Mutating a minibinder against Tctex-type 3

The target is mouse dynein light chain Tctex-type 3.

Target sequence: MEGYQRPCDEVGFNADEAHNIVKECVDGVLGGNDYNENNINQWTASIVEQSITHLVKLGKAYKYIVTCAVVQRSPYGFHTASSCFWDTTSDGTCTIRWENRTMNCIVNVFAVAIVL

Starting binder sequence: GKRKIIIYFDFGGFKIPIIIYFDDDDDDDDDDEIFVSFFAYFKDADGKVFAIYTKIYVPKKKNN

Predicted complex (target, then binder):
């Protein structure tokens, strides 16, 4: 019985916990900065690396896929969608949307449970 | 079990798919962690630059 015997706040992937971890990483990297073409590559990598480091520290049995997109804010909009063919009882995802006056950032976390 | 994850980004009509497959048949008794990363950099017709970074982490198997 996967997940049924755990506390309610730990049933399956804890999206709220992951969201908070990633949001702090994004705030730390992008906070106080304006869009800069020369930094965008380093920022996206730093966000993903820090997010994975903190997610791994939770000690949960997951494989993680983390993707970060940073784009200059514009009137054209910025959209993302995902589709997952996986185990809906054990796997999970969360999406962190962040913006300031000059840029948008979206981080997707996909957690794939390791079957033990 | 097999997993397929598709992520779409749409930047003003410029659509970028990322497709990731996982397969559990790899006998992942590996003692080493696995990191796979890839980076994509795009410039739209207006010269706007955006970057996408993806990293896949597979922890090493632990004997509990």
């Amino acid at each position: 019985m996967e997940g049924y015997q755990r506390p309610c706040d730990e049933v399956g992937f804890n999206a709220d916990e992951a969201h908070n971890i990633v949001k702090e990483c994004v705030d730390g990297v992008l906070g106080g900065n304006d869009y800069n073409e020369n930094n965008i590559n380093q920022w996206t990598a730093s966000i993903v690396e820090q997010s994975i480091t903190h997610l791994v520290k939770l000690g949960k049995a997951y494989k993680y896929i983390v993707t970060c997109a940073v784009v200059q804010r514009s009137p054209y909009g910025f959209h993302t969608a995902s589709s997952c063919f996986w185990d809906t009882t054990s796997d999970g995802t969360c999406t962190i949307r962040w913006e300031n006056r000059t840029m948008n950032c979206i981080v997707n976390v996909f957690a794939v449970a390791i079957v033990l | 079990g097999k997993r397929k994850i598709i992520i779409y980004f749409d930047f003003g009509g410029f659509k970028i798919p990322i497709i990731i497959y996982f397969d559990d048949d790899d006998d992942d008794d590996d003692d080493d962690e696995i990191f796979v990363s890839f980076f994509a950099y795009f410039k739209d017709a207006d010269g706007k630059v955006f970057a996408i970074y993806t990293k896949i982490y597979v922890p090493k198997k632990k004997n509990n």

None of these binders has been made or tested; all structures and binding effects are predictions.

1. Does the binder lose affinity when its aspartate 10 changes to lysine? Yes, predicted affinity falls. Asp10, in the first strand, lies against the target's His79 and pairs with its backbone. The mutant cannot be placed reliably on the target, so the cause is unclear. The starting design remains the baseline, the best design so far.

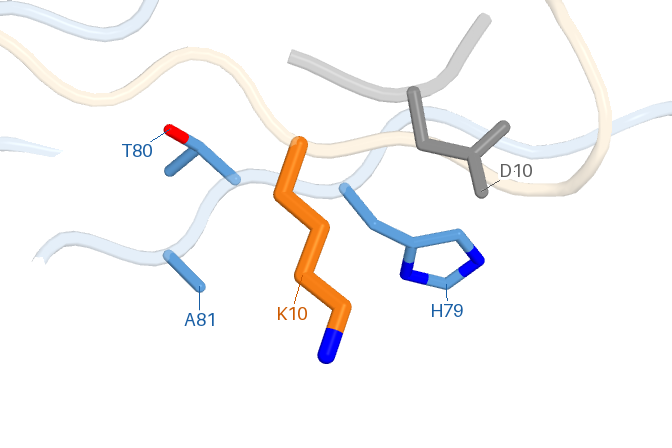
Aspartate 10 (gray) to lysine (orange), overlaid on the earlier pose, with target His79, Thr80 and Ala81 in blue. In every panel, a dashed line is a polar contact in that particular model; the discussion ignores those that don't recur across predictions.

2. Does changing glycine 12 to asparagine, phenylalanine 39 to histidine, tyrosine 53 to arginine and tyrosine 57 to proline leave binding intact? No, predicted binding suffers, and the baseline stands. The fourth-strand tyrosines touch a target helix and pair with the backbone at target Cys68 and Tyr64. Proline lacks the amide hydrogen used in strand pairing, making it a suspect, but the mutant's placement is uncertain and no mutation is isolated.

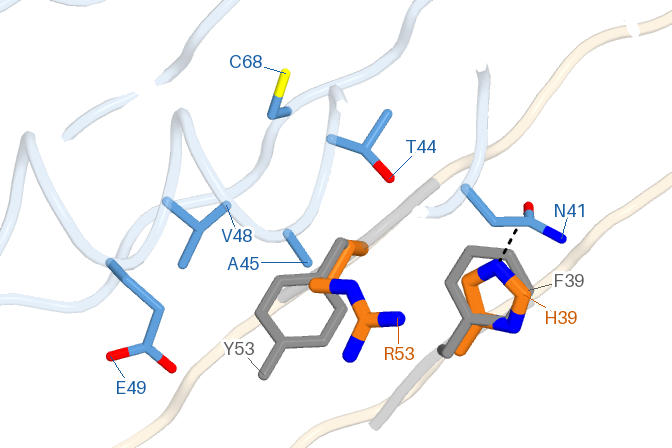
Tyrosine 53 to arginine and phenylalanine 39 to histidine, with target Asn41, Thr44, Val48 and Glu49.

3. True or false: changing arginine 3 to lysine, lysine 4 to glutamate, phenylalanine 11 to tyrosine and phenylalanine 22 to valine would favor binding? True, as predicted here, and all four enter the baseline. Lys3 preserves the salt bridge to target Asp91, Glu4 the backbone bond to target Phe85, and Val22 the contact with target Ile65 and Val112. Tyr11 adds a hydrogen bond to the backbone of target Gln72. That may help, as may new backbone bonds to target Gly77 and Val115.

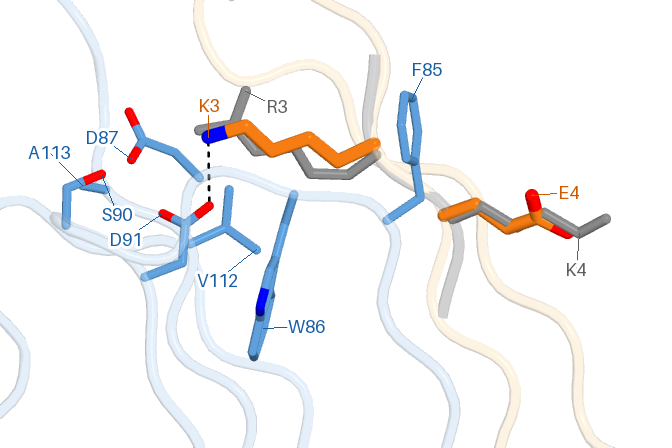
Arginine 3 to lysine and lysine 4 to glutamate, with target Phe85, Trp86 and Asp91.

4. Will the target be bound less tightly after changing tyrosine 8 to isoleucine and valine 36 to tyrosine? No, more tightly in the model, so both are carried forward. Ile8 makes the same backbone bonds to target Thr80 and Ala81 as tyrosine, and position 36 has no lasting target contact either way. Isoleucine generally suits strands, but the contacts do not explain the gain.

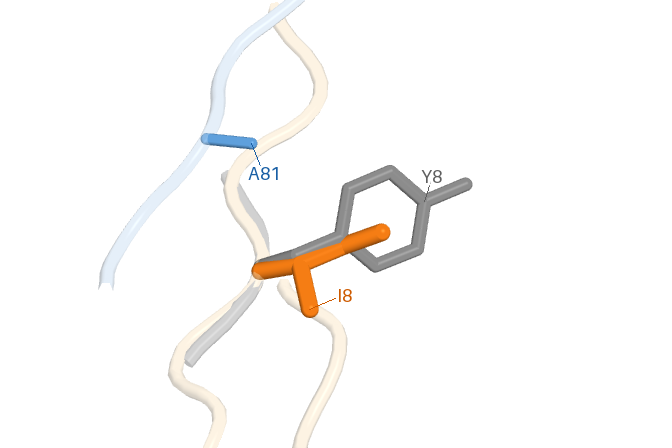
Tyrosine 8 to isoleucine, with target Ala81.

5. Does changing isoleucine 18 to serine and lysine 55 to glutamate strengthen the binder's hold? No, predicted binding is far weaker, and both are dropped. Ile18 only grazes target Thr67, whereas Lys55 forms a salt bridge with target Glu49 and rests against target Ile52. No dependable complex emerges. Glutamate would face a like charge, though serine might also destabilize the binder's second strand.

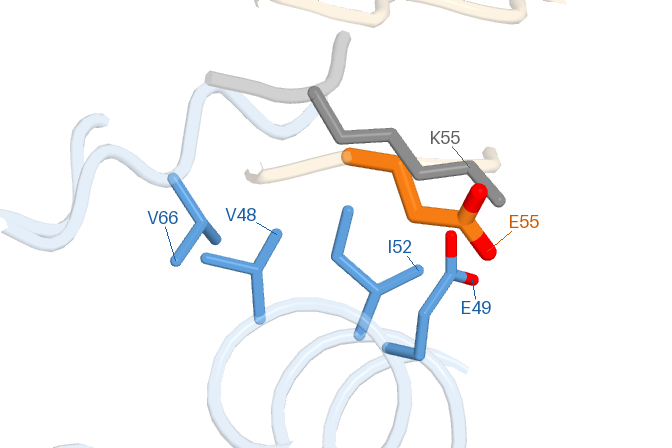
Lysine 55 to glutamate, overlaid on the earlier pose, with target Glu49, Ile52 and Val66.

6. Gain, loss or no change from glutamate 4 to lysine with isoleucine 8 to arginine? A large predicted loss, so neither is kept. Both positions join the first strand to the target through backbone bonds, Glu4 at target Phe85 and Ile8 at target Thr80 and Ala81. The mutant makes this strand more positive, but without a trustworthy pose its contacts cannot show which mutation matters.

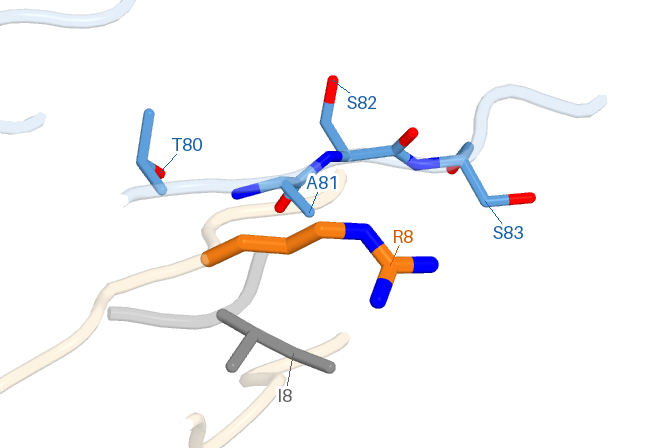
Isoleucine 8 to arginine, overlaid on the earlier pose, with target Thr80 through Ser83.

7. Does the mutant with tyrosine 53 to aspartate and lysine 55 to alanine lose affinity? Yes, predicted affinity drops sharply, and the baseline holds. Tyr53 covers Thr44, Ala45 and Val48 on the target helix, and both original side chains engage target Glu49. The new arrangement is unresolved, but the mutations probably strip away helix contact and put a negative charge near that glutamate.

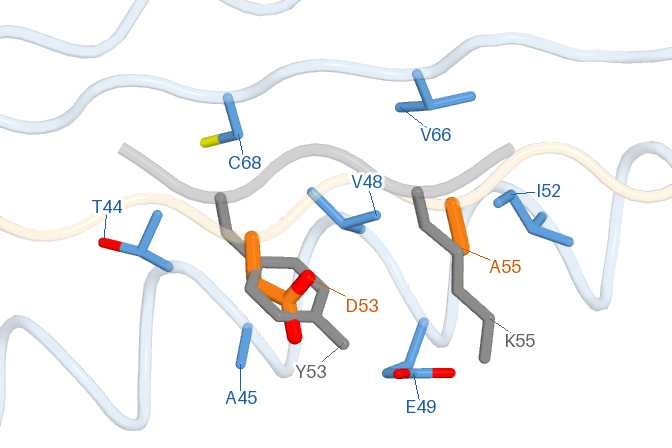
Tyrosine 53 to aspartate and lysine 55 to alanine, overlaid on the earlier pose, with target Thr44, Val48, Glu49 and Ile52.

8. Does glutamate 4 to lysine alone leave binding intact? Yes, predicted binding is essentially untouched, and Glu4 stays. Either residue leans on target Phe85 and bonds to its backbone. This points to Arg8, alone or together with Lys4, as the source of the loss in mutant 6.

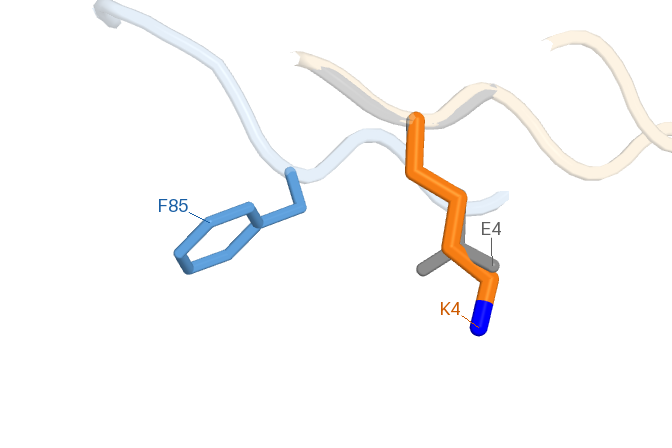
Glutamate 4 to lysine, with target Phe85.

9. True or false: changing isoleucine 8 to tyrosine, aspartate 24 to phenylalanine, tyrosine 41 to glutamine and isoleucine 52 to lysine would favor binding? False; it is predicted to disfavor binding strongly, and none is retained. In the baseline, Asp24 pairs with target Val115, Tyr41 hydrogen-bonds to target Glu37, and the binder's Ile52 skims an uncharged patch around target Ala69. The mutant has no clear docking position. Disturbed bonds or a partly buried lysine could contribute, as could undoing Ile8.

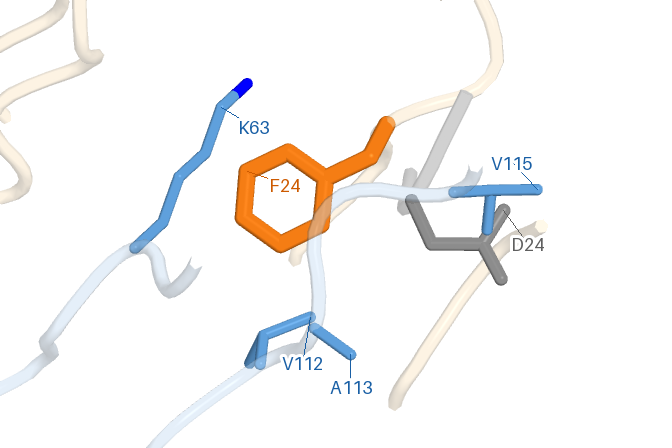
Aspartate 24 to phenylalanine, with target Lys63, Val112 and Val115.

10. Will the target be bound less tightly after changing phenylalanine 9 to valine and tyrosine 53 to serine? Yes, far less tightly by prediction, so both rings stay. Phe9 fits among target Thr67, Ala69, Phe78, Thr80 and Ile106, while Tyr53 lies along the target helix. The modelled complex is unreliable, but such short replacements would likely leave both surfaces poorly covered.

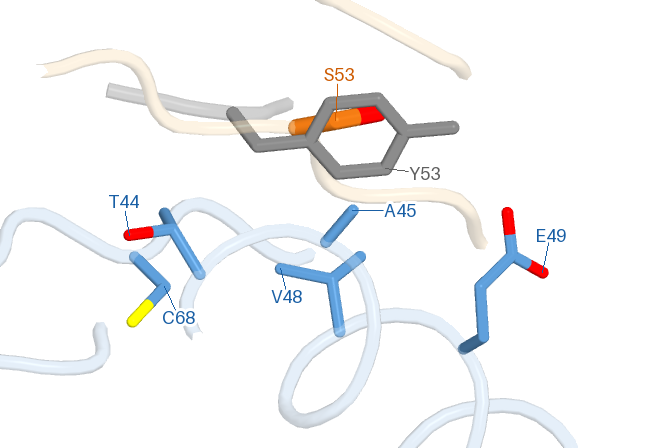
Tyrosine 53 to serine, overlaid on the earlier pose, with target Thr44, Ala45, Val48 and Glu49.

11. Does changing isoleucine 5 to threonine, isoleucine 6 to methionine, aspartate 23 to alanine and isoleucine 52 to leucine strengthen the binder's hold? No, computed binding weakens, and the mutant is set aside. Ile5 touches target Ile65, Cys84, Trp86 and Phe110, while the smaller, more polar threonine reaches only Phe110. The other mutated positions keep their contacts, so Thr5 is a plausible cause, although the binder's Asp24 also lets go of target Val115.

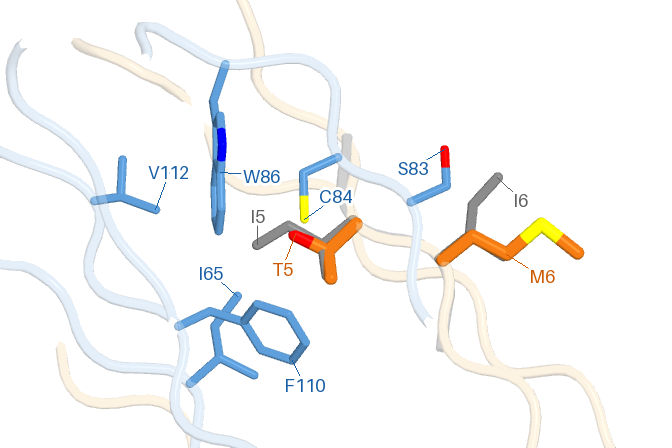
Isoleucine 5 to threonine and isoleucine 6 to methionine, with target Ser83, Cys84, Trp86 and Phe110.

12. Gain, loss or no change from aspartate 10 to lysine with phenylalanine 50 to leucine? A predicted gain, and this becomes the baseline. Lys10 keeps the backbone bond to target His79, and position 50 trades target Val71 for Phe78, though the binder's Gly12 loses its bond to target Gly77. Since Lys10 alone is unfavorable in mutant 1, the gain may come from leucine's fit, or from lysine behaving differently in this altered binder.

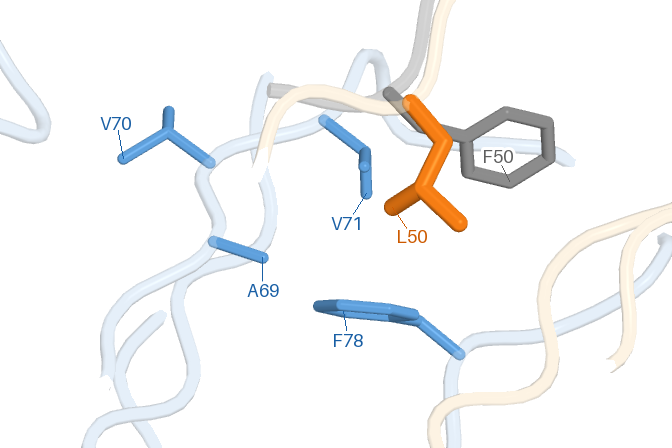
Phenylalanine 50 to leucine, with target Val71 and Phe78.

13. Does the mutant with glycine 12 to alanine and phenylalanine 39 to leucine lose affinity? Yes, modelled affinity declines, and neither is adopted. Position 12 still brushes target Tyr76 and Gly77, and position 39 still meets target Asn41. Elsewhere, the binder's Val22 leaves target Ile65 and Val112, and its Lys48 leaves target Tyr76. The mutated sites themselves offer no clear explanation.

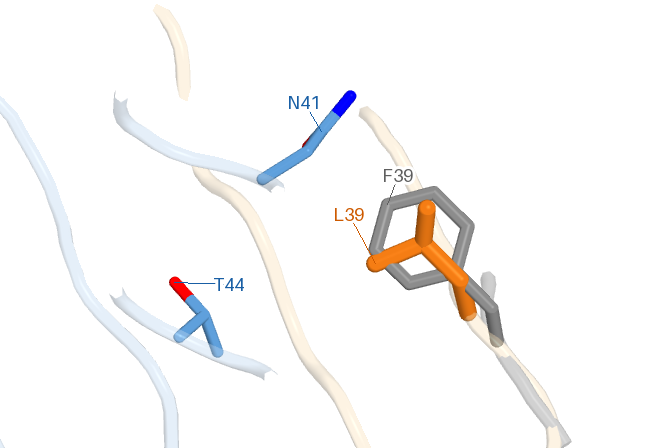
Phenylalanine 39 to leucine, with target Asn41 and Thr44.

14. Does aspartate 26 to glutamate leave binding intact? Yes, and predicted binding improves, so Glu26 joins the baseline. This loop residue shifts from target Ile114 to Leu116. The charge is unchanged, suggesting that the extra reach helps. The binder's Val22 loses target Ile65 and Val112 here too, so that loss alone is unlikely to explain mutant 13.

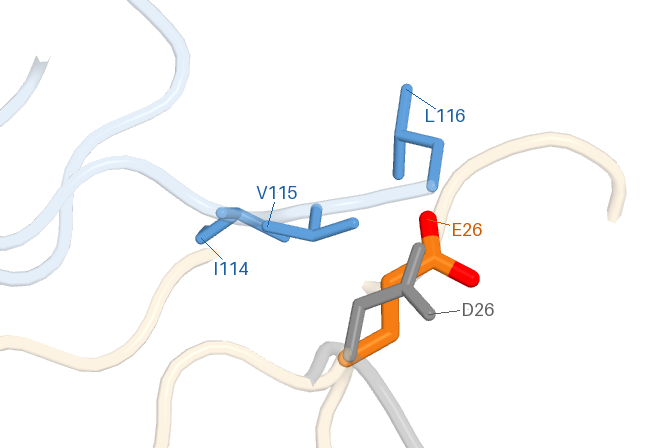
Aspartate 26 to glutamate, with target Ile114, Val115 and Leu116.

15. True or false: changing phenylalanine 9 to valine, aspartate 23 to alanine, phenylalanine 39 to leucine and lysine 55 to leucine would favor binding? False; binding is expected to be much worse, and the baseline is unchanged. Asp23 and Lys55 form salt bridges with target Lys63 and Glu49, which their replacements cannot make, and valine has far less surface than Phe9. With no credible pose, and each position also altered in an earlier losing mutant, the blame cannot be divided.

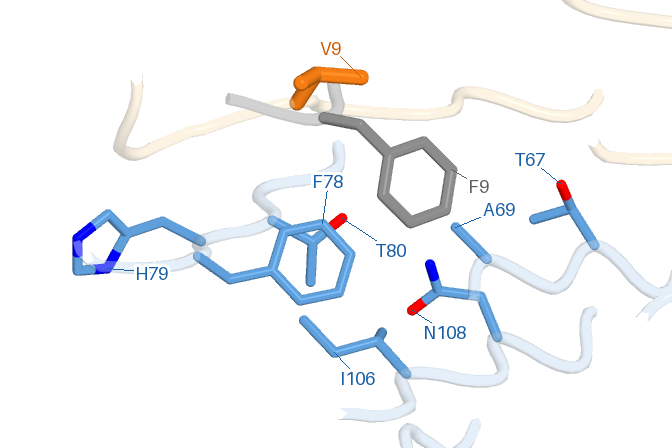
Phenylalanine 9 to valine, overlaid on the earlier pose, with target Thr67, Ala69, Phe78 and Ile106.

16. Will the target be bound less tightly after changing isoleucine 20 to glutamine? Yes, much less tightly in the prediction, so Ile20 stays. This second-strand residue sits against target Ile65, whereas glutamine finds no stable target contact. The binder's backbone bonds from Asp23 to target Lys63 and from Asp24 to target Val115 also vanish. A hydrophobic side chain here appears both to cover Ile65 and to help position the nearby loop.

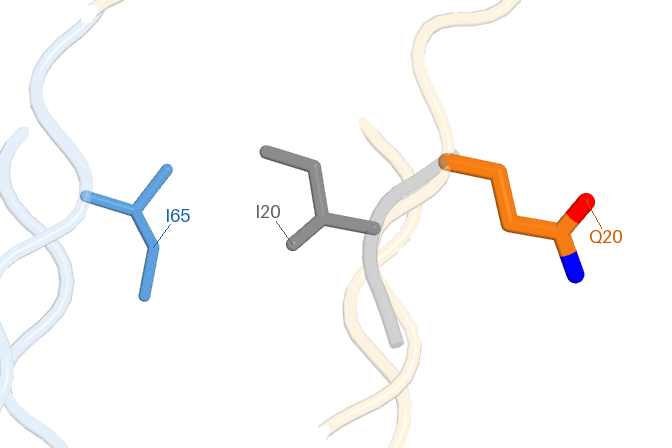
Isoleucine 20 to glutamine, with target Ile65.

17. Does isoleucine 6 to phenylalanine strengthen the binder's hold? No, predicted binding stays roughly where it is, and Ile6 remains. The backbone bond to target Ser83 persists, and the ring adds contact with that serine to no evident benefit. This position seems to contribute mainly through its backbone.

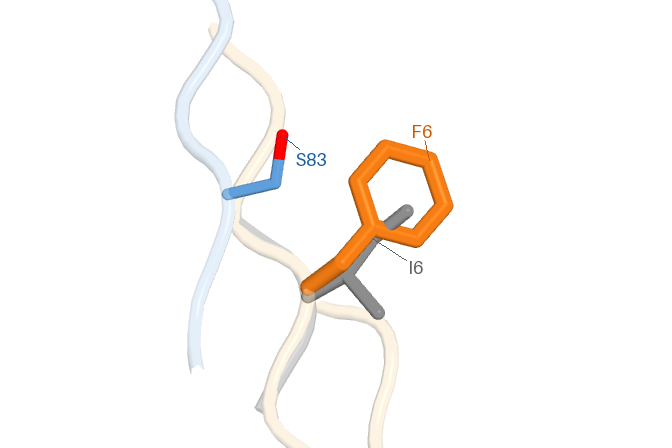
Isoleucine 6 to phenylalanine, with target Ser83.

The best design overall is mutant 14, predicted to bind far better than the start and with a confidently modelled interface. It carries Lys3, Glu4, Ile8, Lys10, Tyr11, Val22, Glu26, Tyr36 and Leu50.

Final binder sequence: GKKEIIIIFKYGGFKIPIIIYVDDDEDDDDDDEIFYSFFAYFKDADGKVLAIYTKIYVPKKKNN

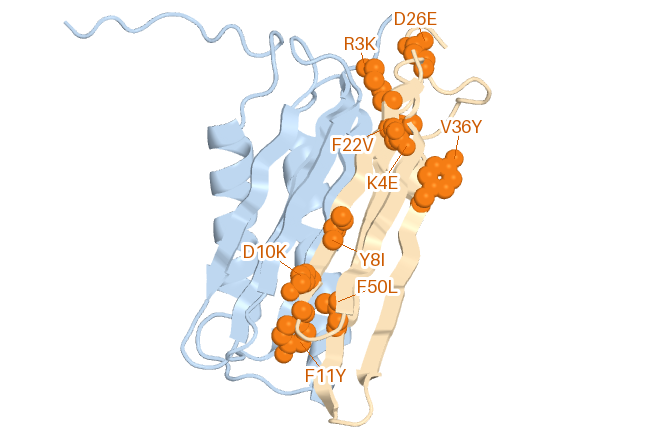
The final complex, with the target pale blue, the binder pale orange and side chains that differ from the start as orange spheres.

What does this target want from a binder? The predictions favor backbone pairing from the binder's first strand to target His79 through Phe85, and from its fourth strand to target Tyr64 through Cys68. They favor substantial hydrophobic side chains over the target's sheet: Ile20 has the cleanest evidence, while Ile5 and Phe9 are supported by combined mutants. Facing the target helix, the binder's aromatic Tyr53 and positive Lys55 appear to suit target Val48 and Glu49, with its Tyr57 further along. At the edges, the favored binder sets Lys3 against target Asp91, Asp23 against target Lys63, the Tyr11 hydroxyl toward target Gln72, and the longer Glu26 against target Leu116.

Binder positions 4 and 6 tolerate the single mutations tried. The predictions argue against glutamine at 20 and probably arginine at 8. With less certainty, because these changes come in groups, they also disfavor smaller side chains at 5, 9, 39 and 53, proline at 57, and removal of the positive charge at 55.